# Tuning a nanobody against an AlpA family regulator

The target is an AlpA family transcriptional regulator from Achromobacter.

Target sequence: MLEPDMPPSYPPRLIAIEDVRRILGLKNSAIHAKVASGELPAPIKFGESRRAAARWIESEIACYVMAKAAARRVFNAAPSDETA

Starting nanobody, numbered sequentially along the chain: QVQLQESGGGLVQSGGSLRLSCAASRNIRGFVLMGWYRQAPGNQRELVASIEIFGATKYVDSVKGRFTISRDIAENTVYLQMNSLNPEDTAVYYCKGFGMDGGQLEEYWGKGTQVTVSS

This is the structural model for those sequences.
Amino acid sequence: MLEPDMPPSYPPRLIAIEDVRRILGLKNSAIHAKVASGELPAPIKFGESRRAAARWIESEIACYVMAKAAARRVFNAAPSDETA
Amino acid sequence: QVQLQESGGGLVQSGGSLRLSCAASRNIRGFVLMGWYRQAPGNQRELVASIEIFGATKYVDSVKGRFTISRDIAENTVYLQMNSLNPEDTAVYYCKGFGMDGGQLEEYWGKGTQVTVSS
Repeated sequence: MLEPDMPPSYPPRLIAIEDVRRILGLKNSAIHAKVASGELPAPIKFGESRRAAARWIESEIACYVMAKAAARRVFNAAPSDETA
Repeated sequence: QVQLQESGGGLVQSGGSLRLSCAASRNIRGFVLMGWYRQAPGNQRELVASIEIFGATKYVDSVKGRFTISRDIAENTVYLQMNSLNPEDTAVYYCKGFGMDGGQLEEYWGKGTQVTVSS
């Protein structure tokens, strides 16, 4: 979602890994790998241990989905067109 | 409204390097994906590299290891560092961005910058 024209939902909605799994259709291990690689935004952690509660900002997950939709157009489409 | 402007093209000898820049008229965090394309004479425009909103990058095989896409959010600029250039890299290079406008992905193109690699 583009920042300029829309204020974020107030307050920002935080979602748990169960919701991230449902939205993305991925298992926990894939989600963690994508966070580690920087592909998916890191969660907000409520504590310093590995078991601390972790929550994602829902709008950032939506932006990730839209980035993948754009990448699908770029990489899964027919060979590049001459025009934009 | 939204404009992308490429710069940094030019003539370079084989084995040399160039750094292309793509300046955006809007905050580049507003693009869920940005990328570089190129078009050689007589060929179709082809993807070179892309960078996603959270920093993930992808490259076509022909440039992997030689080209690096990056960005400077503070400068609203996306870069393409091109190393180990060869004559096959000669093309007009275009910047492209995907933004969200009215709930849909919208594509924005720059006007292109010429890169010429001599033997």

All structures and binding outcomes here are computational predictions, and none has been measured.

## The CDR2 loop and its neighbors

Problem 1: Is binding to the target preserved in the nanobody's F54V variant?

Solution: No, predicted binding falls sharply. In the starting design, our baseline, Phe54 of CDR2 rests against target Pro41, Glu60, Cys63 and Tyr64. With valine, no reliable complex emerges. Valine is also hydrophobic, but probably too short to cover the surface the ring spans.

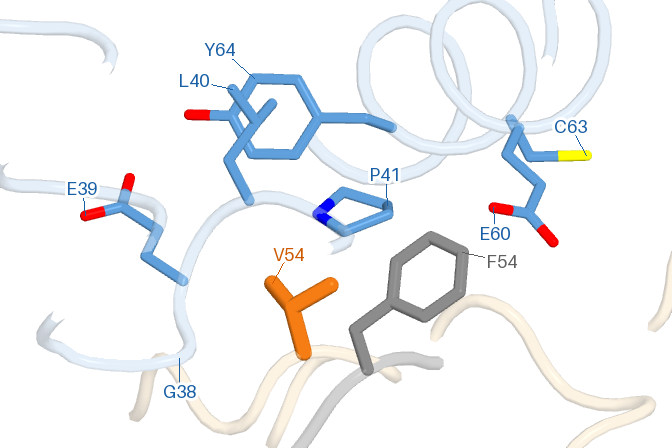
F54V near target Pro41, Glu60, Cys63 and Tyr64, with the old side chain gray, the new one orange and target residues blue. Each close-up shows one of several predicted models, with close polar atoms joined by dashes; the discussion ignores those that don't recur across predictions.

Problem 2: If E52L/F98Y were built, would it beat the baseline?

Solution: Probably not; it is predicted to fall far short. Binder Glu52 lies against target Ala67 and forms a salt bridge with Lys68, while Phe98 in CDR3 covers target Ala70 and Val74. The variant has no dependable placement. Losing the charge pair could be responsible, as could adding a hydroxyl to a nonpolar contact.

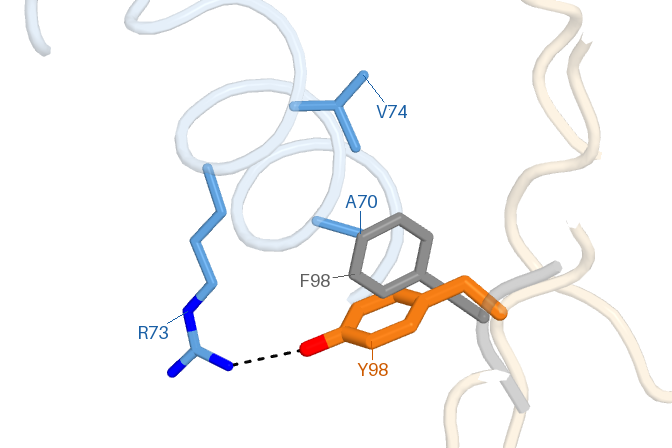
F98Y beside target Ala70, Arg73 and Val74.

Problem 3: Does F54R/F98E/M100R bind less or more avidly than the baseline?

Solution: Much less avidly, by prediction. The binder gives up both aromatic rings and Met100, which leans on target Met66, and its docking becomes uncertain. Charged groups are costly to bury, so they plausibly suit these largely nonpolar patches poorly.

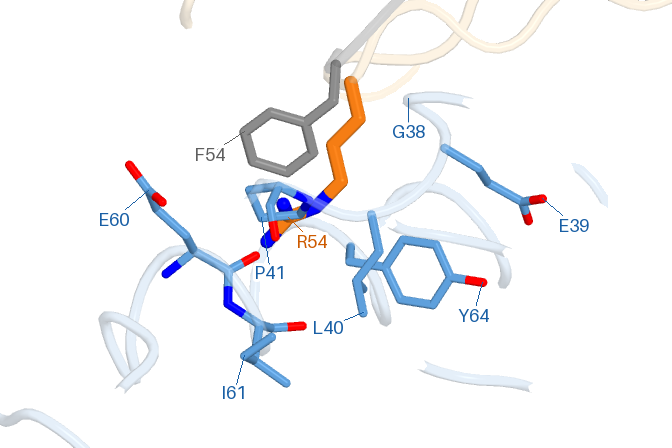
F54R overlaid on the baseline pose, near target Glu39, Pro41, Glu60 and Tyr64.

Problem 4: Is S50L/E107I likely to harm binding?

Solution: No, it is predicted to be neutral, and the baseline stays. In CDR2, Ser50 only grazes target Phe75, whereas leucine sits against target Ala71 and Val74. In CDR3, isoleucine forfeits Glu107's salt bridge to target Arg73. The binder also shifts, bringing its Leu33 onto target Ala71 while shedding some packing on target Met66, Ala69 and Ala70. Gains and losses may cancel.

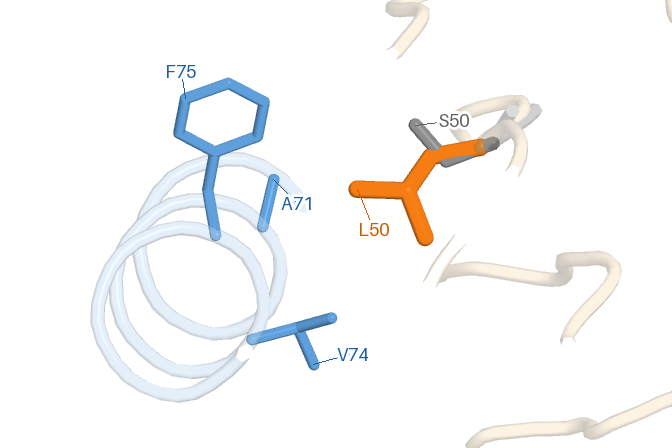
S50L beside target Ala71, Val74 and Phe75.

Problem 5: Is binding preserved in G30V/F54L/K58D?

Solution: No, it is expected to be greatly reduced. In the baseline, Gly30 of CDR1 has no lasting contact, and Lys58 of CDR2 lies against target Phe75. The variant yields no convincing complex. Leucine may be a poor substitute for the binder's flat Phe54 ring, though either other mutation could contribute.

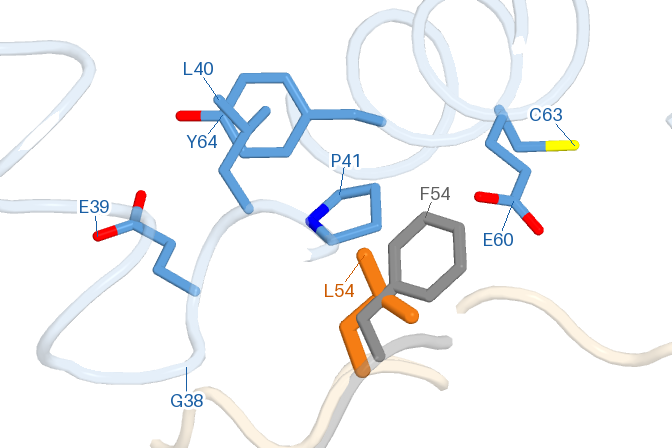
F54L overlaid on the baseline pose, near target Pro41, Glu60, Cys63 and Tyr64.

## CDR1 and CDR2 along the target helix

Problem 6: Would N27R/V32M/E52V outdo the baseline if it were made?

Solution: Probably not; its computed binding is far weaker. Binder Asn27 makes no steady contact, but Val32, also in CDR1, nestles against target Met66 and Ala67. The variant cannot be placed reliably. Methionine might crowd that spot, and valine at binder position 52 cannot pair with the charge of target Lys68.

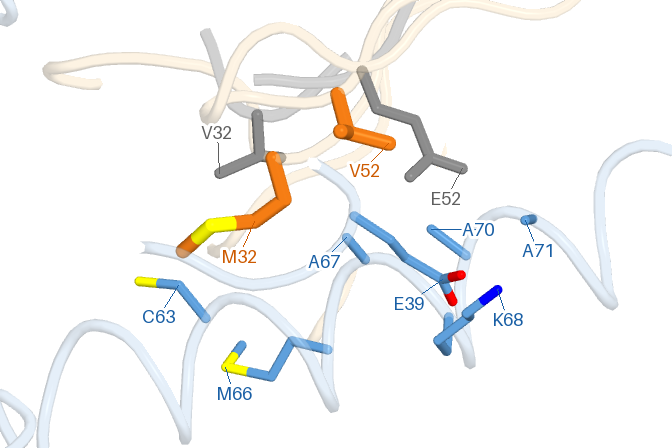
V32M and E52V near target Met66, Ala67 and Lys68.

Problem 7: Would R26M/K58R hold the target less or more avidly than the baseline?

Solution: More avidly, the prediction says, and both mutations join the baseline. Binder Arg26 brushes target Leu2, while methionine has no regular partner. Binder Arg58 rests on target Phe75, as lysine did. Arginine's flat, charged tip may suit an aromatic ring better, but the contacts do not reveal which mutation helps.

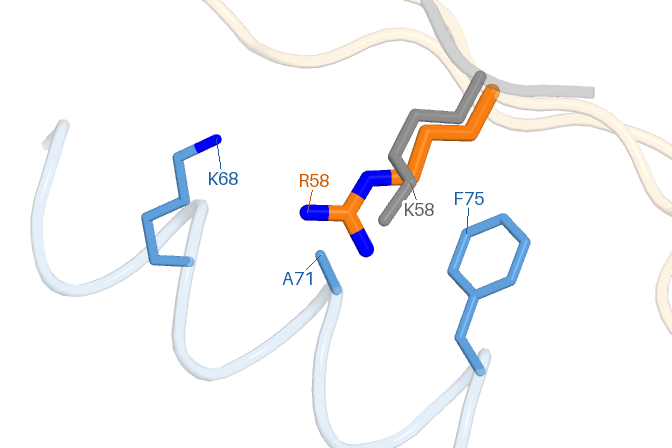
K58R beside target Lys68, Ala71 and Phe75.

Problem 8: Is L33R/I53S/G103P likely to be harmful?

Solution: Yes, it is predicted to be very harmful. Binder Leu33 covers target Ala70 and Val74, binder Ile53 meets target Cys63, and Gly103 in CDR3 skims target Met66. No credible arrangement survives the changes. Two hydrophobic contacts turn charged or polar, and proline restricts the loop's backbone, so several causes are plausible.

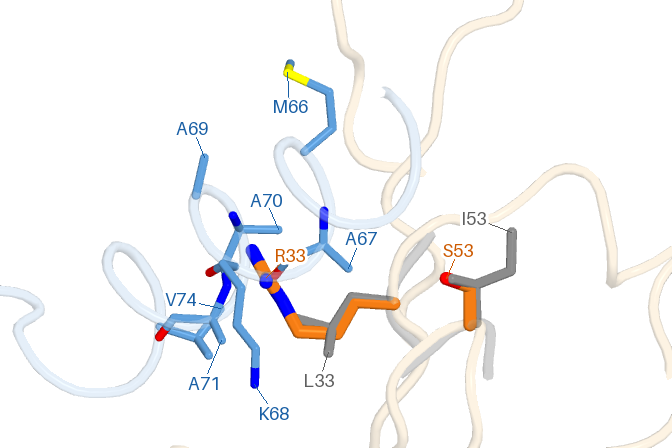
L33R and I53S overlaid on the baseline pose, near target Ala67, Ala70, Ala71 and Val74.

Problem 9: Does L33Y/E52L/M100R preserve binding?

Solution: No, modelled binding drops steeply, with no trustworthy complex. The bridge to target Lys68 is removed again, a bulky tyrosine replaces the leucine facing target Ala70 and Val74, and a charge replaces the methionine on target Met66. Any of these could spoil the fit.

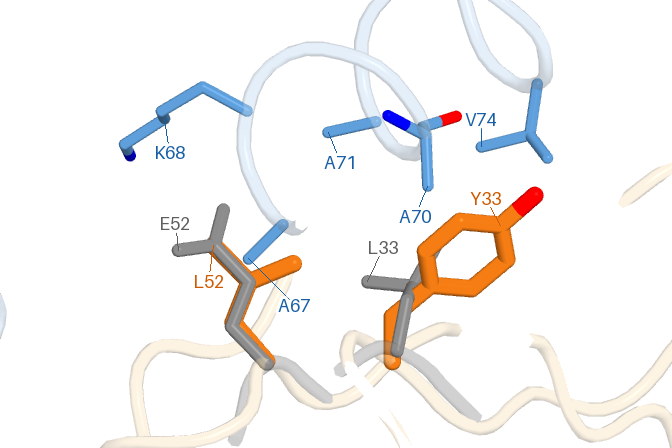
E52L and L33Y overlaid on the baseline pose, near target Ala67, Lys68, Ala70 and Val74.

Problem 10: Assuming A56T were built, would it beat the baseline?

Solution: Most likely, yes; predicted binding improves, and the mutation is kept. Ala56 in CDR2 has no consistent contact in the baseline, while threonine lightly touches target Glu39 and Lys68. A small polar side chain may suit this charged edge. Binder Leu33 also trades target Val74 for Ala71, so the cause need not be purely local.

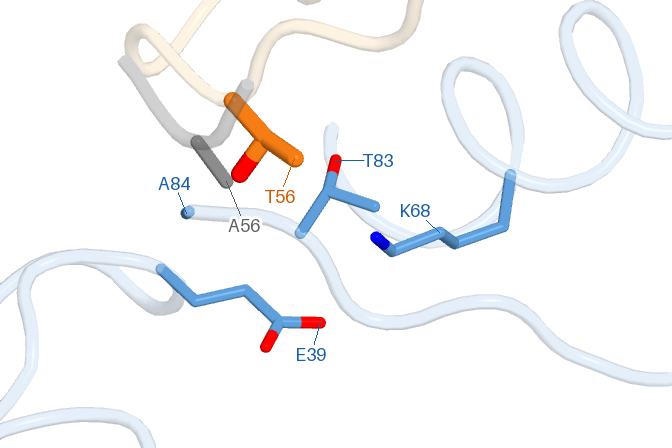
A56T with target Glu39, Lys68, Thr83 and Ala84.

Problem 11: Does S50H/F54R bind less or more avidly than the baseline?

Solution: Far less avidly, as modelled. Binder Ser50 has only a glancing contact with target Phe75, whereas binder Phe54 is seated by target Pro41 and Tyr64. The variant finds no clear pose. Target Glu60 is nearby, but any attraction to arginine apparently cannot offset the lost ring, the added histidine, or both.

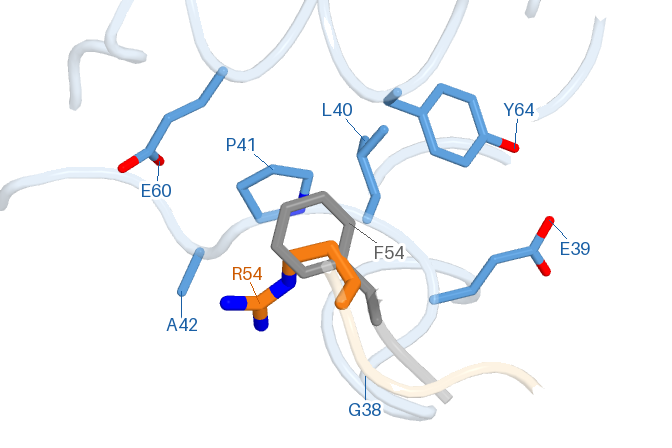
F54R near target Glu39, Pro41, Glu60 and Tyr64.

Problem 12: Is Y59Q likely to hurt binding?

Solution: No, the expected effect is neutral, and the baseline is unchanged. Tyr59 in CDR2 just reaches target Phe75, and glutamine makes no stable contact. That light touch seems dispensable.

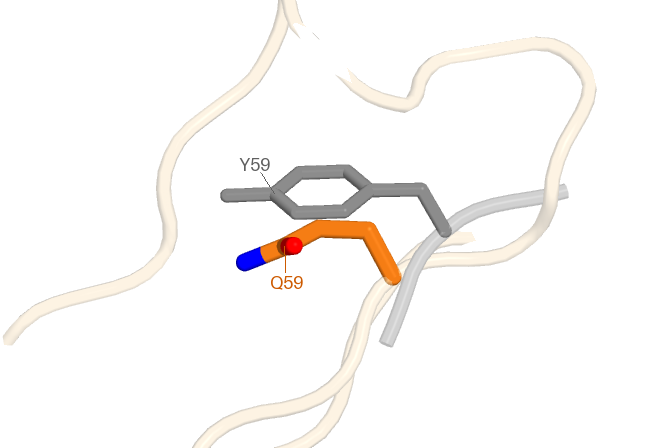
Y59Q, with no target residue close enough to draw.

Problem 13: Is binding preserved with E52D/R58K?

Solution: No, it is predicted to be much weaker, and the docking is unresolved. Lysine at binder position 58 already packed against target Phe75 in the starting design, so suspicion falls mainly on E52D. Aspartate keeps the charge but is one carbon shorter, perhaps too short to lie along target Ala67 and pair with Lys68. This round does not isolate it, however.

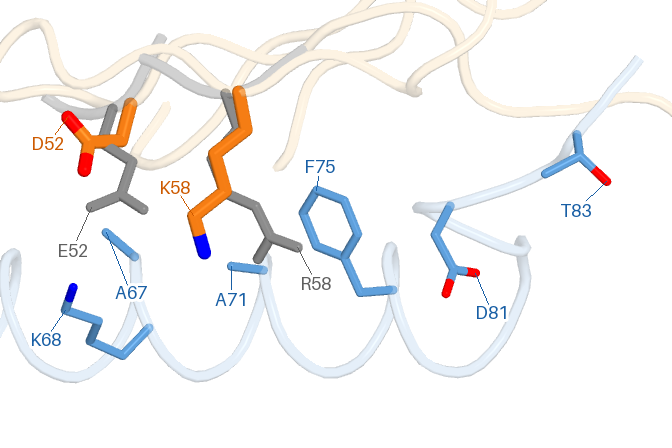
E52D and R58K near target Ala67, Lys68, Ala71 and Phe75.

## CDR3 and the surrounding hydrophobic contacts

Problem 14: Would an L105F variant bind better than the baseline?

Solution: Probably not; they are predicted to be even, so it is not adopted. Leu105 in CDR3 contacts target Met66, Ala70 and Arg73, and phenylalanine adds Ala69. Binder Leu33 regains target Val74, and framework Gln44 meets target Ser80 and Asp81. Extra contact alone brings no clear benefit here.

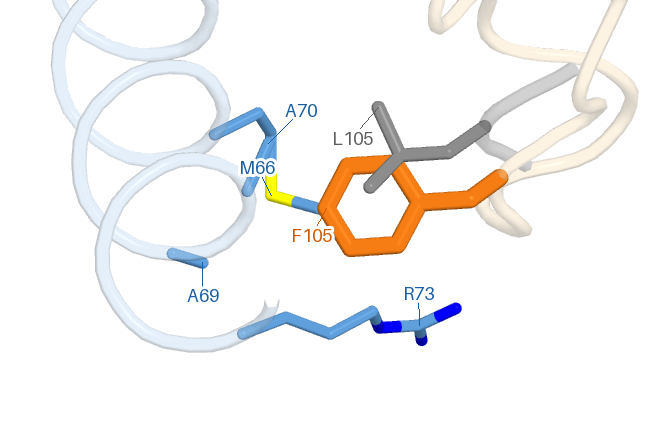
L105F beside target Met66, Ala69, Ala70 and Arg73.

Problem 15: Would F98I/L105F/E107D bind less or more avidly than the baseline?

Solution: More avidly, by prediction, and all three mutations carry forward. Binder Phe98 spans target Ala70, Arg73 and Val74, while isoleucine keeps only Ala70. Binder Phe105 again adds target Ala69, and binder Asp107 retains the bridge to target Arg73.

The pose shifts too. Binder Lys96 gains a salt bridge to target Glu82, although it nears the like charge of target Arg73. Binder Gln44 reaches target Pro79, and binder Val32 leaves target Cys63. Since L105F alone is neutral, the gain may come from the CDR3 side chains repacking together.

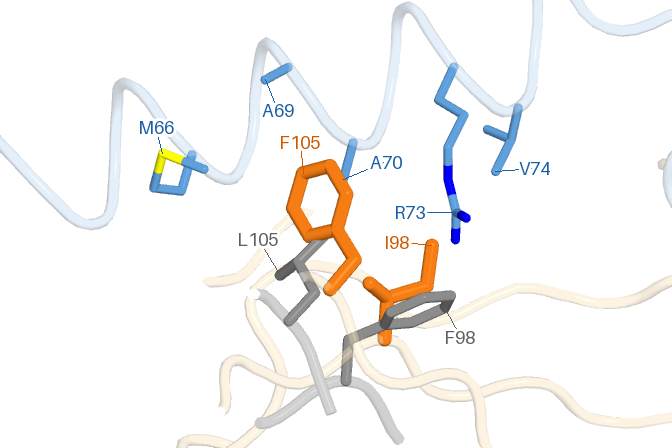
L105F and F98I beside target Met66, Ala69, Ala70, Arg73 and Val74.

Problem 16: Is L33P likely to damage binding?

Solution: Yes, the computed damage is severe. Binder Leu33 now covers target Ala70, Ala71 and Val74, and the proline variant has no well-defined complex. Proline reaches less far and lacks a backbone amide hydrogen, so it may both remove packing and distort CDR1.

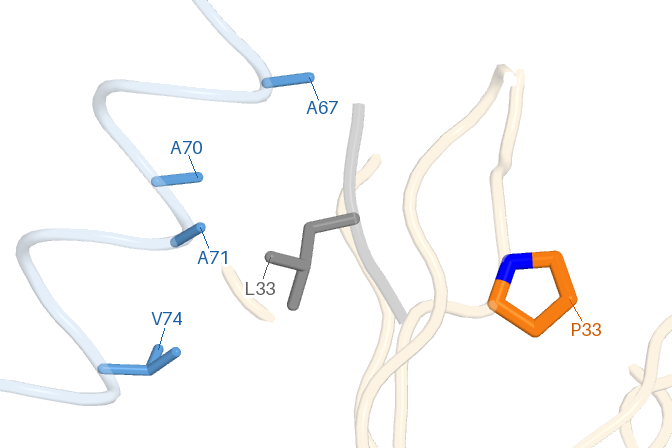
L33P overlaid on the baseline pose, near target Ala67, Ala70, Ala71 and Val74.

Problem 17: Does binding hold up in Y59D/I98V/D107P?

Solution: No, predicted binding is reduced. Binder position 59 still grazes target Phe75, but valine scarcely reaches target Ala70, and proline loses the bridge to target Arg73. Binder Lys96 parts from target Glu82 and Arg73, and binder Gln44 from target Pro79. Lost salt bridges and thinner packing are the likely costs.

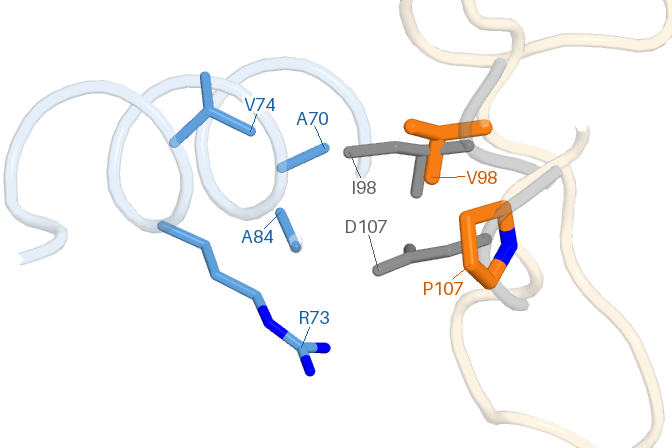
I98V and D107P near target Ala70, Arg73 and Val74.

Problem 18: If I98F/F105L were made, would it surpass the baseline?

Solution: Probably not; it is expected to trail far behind. Binder Phe98 contacts target Val74 rather than Ala70, and binder Leu105 keeps target Met66 and Ala70 but loses Ala69 and Arg73. Binder Lys96 again leaves target Glu82 and Arg73. Only E107D remains from round 15, so that mutation alone does not seem to explain the earlier gain.

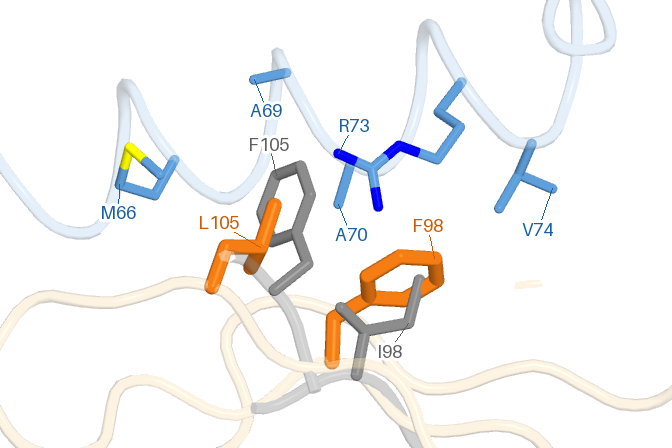
F105L and I98F beside target Met66, Ala69, Ala70, Arg73 and Val74.

Problem 19: Does F54R/D107G bind less or more avidly than the baseline?

Solution: Much less avidly in the prediction, which offers no reliable pose. The binder loses both its ring against target Pro41 and Tyr64 and its acidic partner for target Arg73, probably weakening two separate parts of the interface.

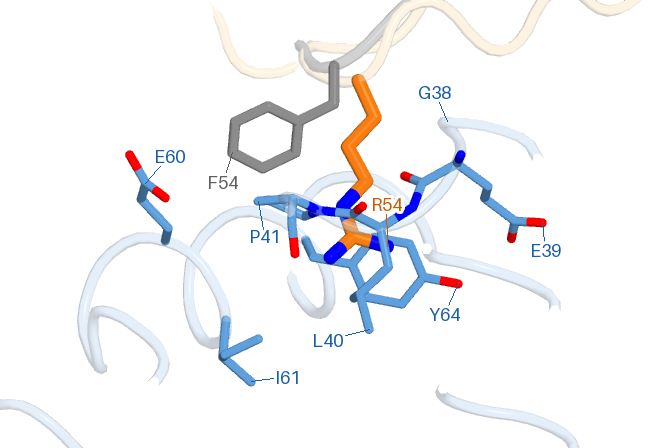
F54R overlaid on the baseline pose, near target Glu39, Pro41, Glu60 and Tyr64.

## The whole interface

The best design carries R26M/A56T/K58R/F98I/L105F/E107D and is predicted to bind far better than the start. Its confidently modelled interface extends into the framework, where binder Tyr37 hydrogen-bonds to target Glu82 and binder Gln44 to the backbone of target Ser80.

Final sequence: QVQLQESGGGLVQSGGSLRLSCAASMNIRGFVLMGWYRQAPGNQRELVASIEIFGTTRYVDSVKGRFTISRDIAENTVYLQMNSLNPEDTAVYYCKGIGMDGGQFEDYWGKGTQVTVSS

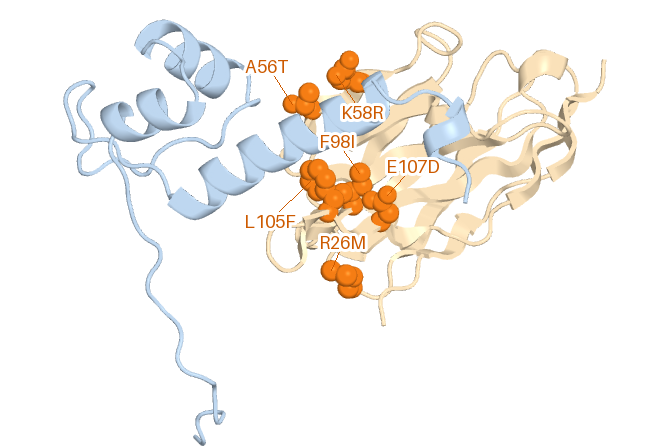
The final complex, with the target pale blue, the binder pale orange and side chains that differ from the start as orange spheres.

The predictions favor hydrophobic cover along the target helix from Cys63 to Phe75. On the binder, that means Phe54 against target Pro41 and Tyr64, Leu33 over target Ala70, Ala71 and Val74, and the pairing of Ile98 with Phe105 around target Ala70. Binder Val32, Leu47, Ile53 and Met100 complete the strip.

Around it, they favor matched polar partners: binder Glu52 for target Lys68, an acid at binder position 107 for target Arg73, and binder Lys96 within reach of target Glu82. A small polar threonine suits binder position 56. Binder Arg58 on target Phe75 is also favored, though its gain comes together with R26M.

They disfavor valine at binder position 54 and proline at 33, each very costly alone. Every combination that replaces binder Phe54 or Glu52, even with a similar residue, also fares badly, as do those that put charges into the hydrophobic strip.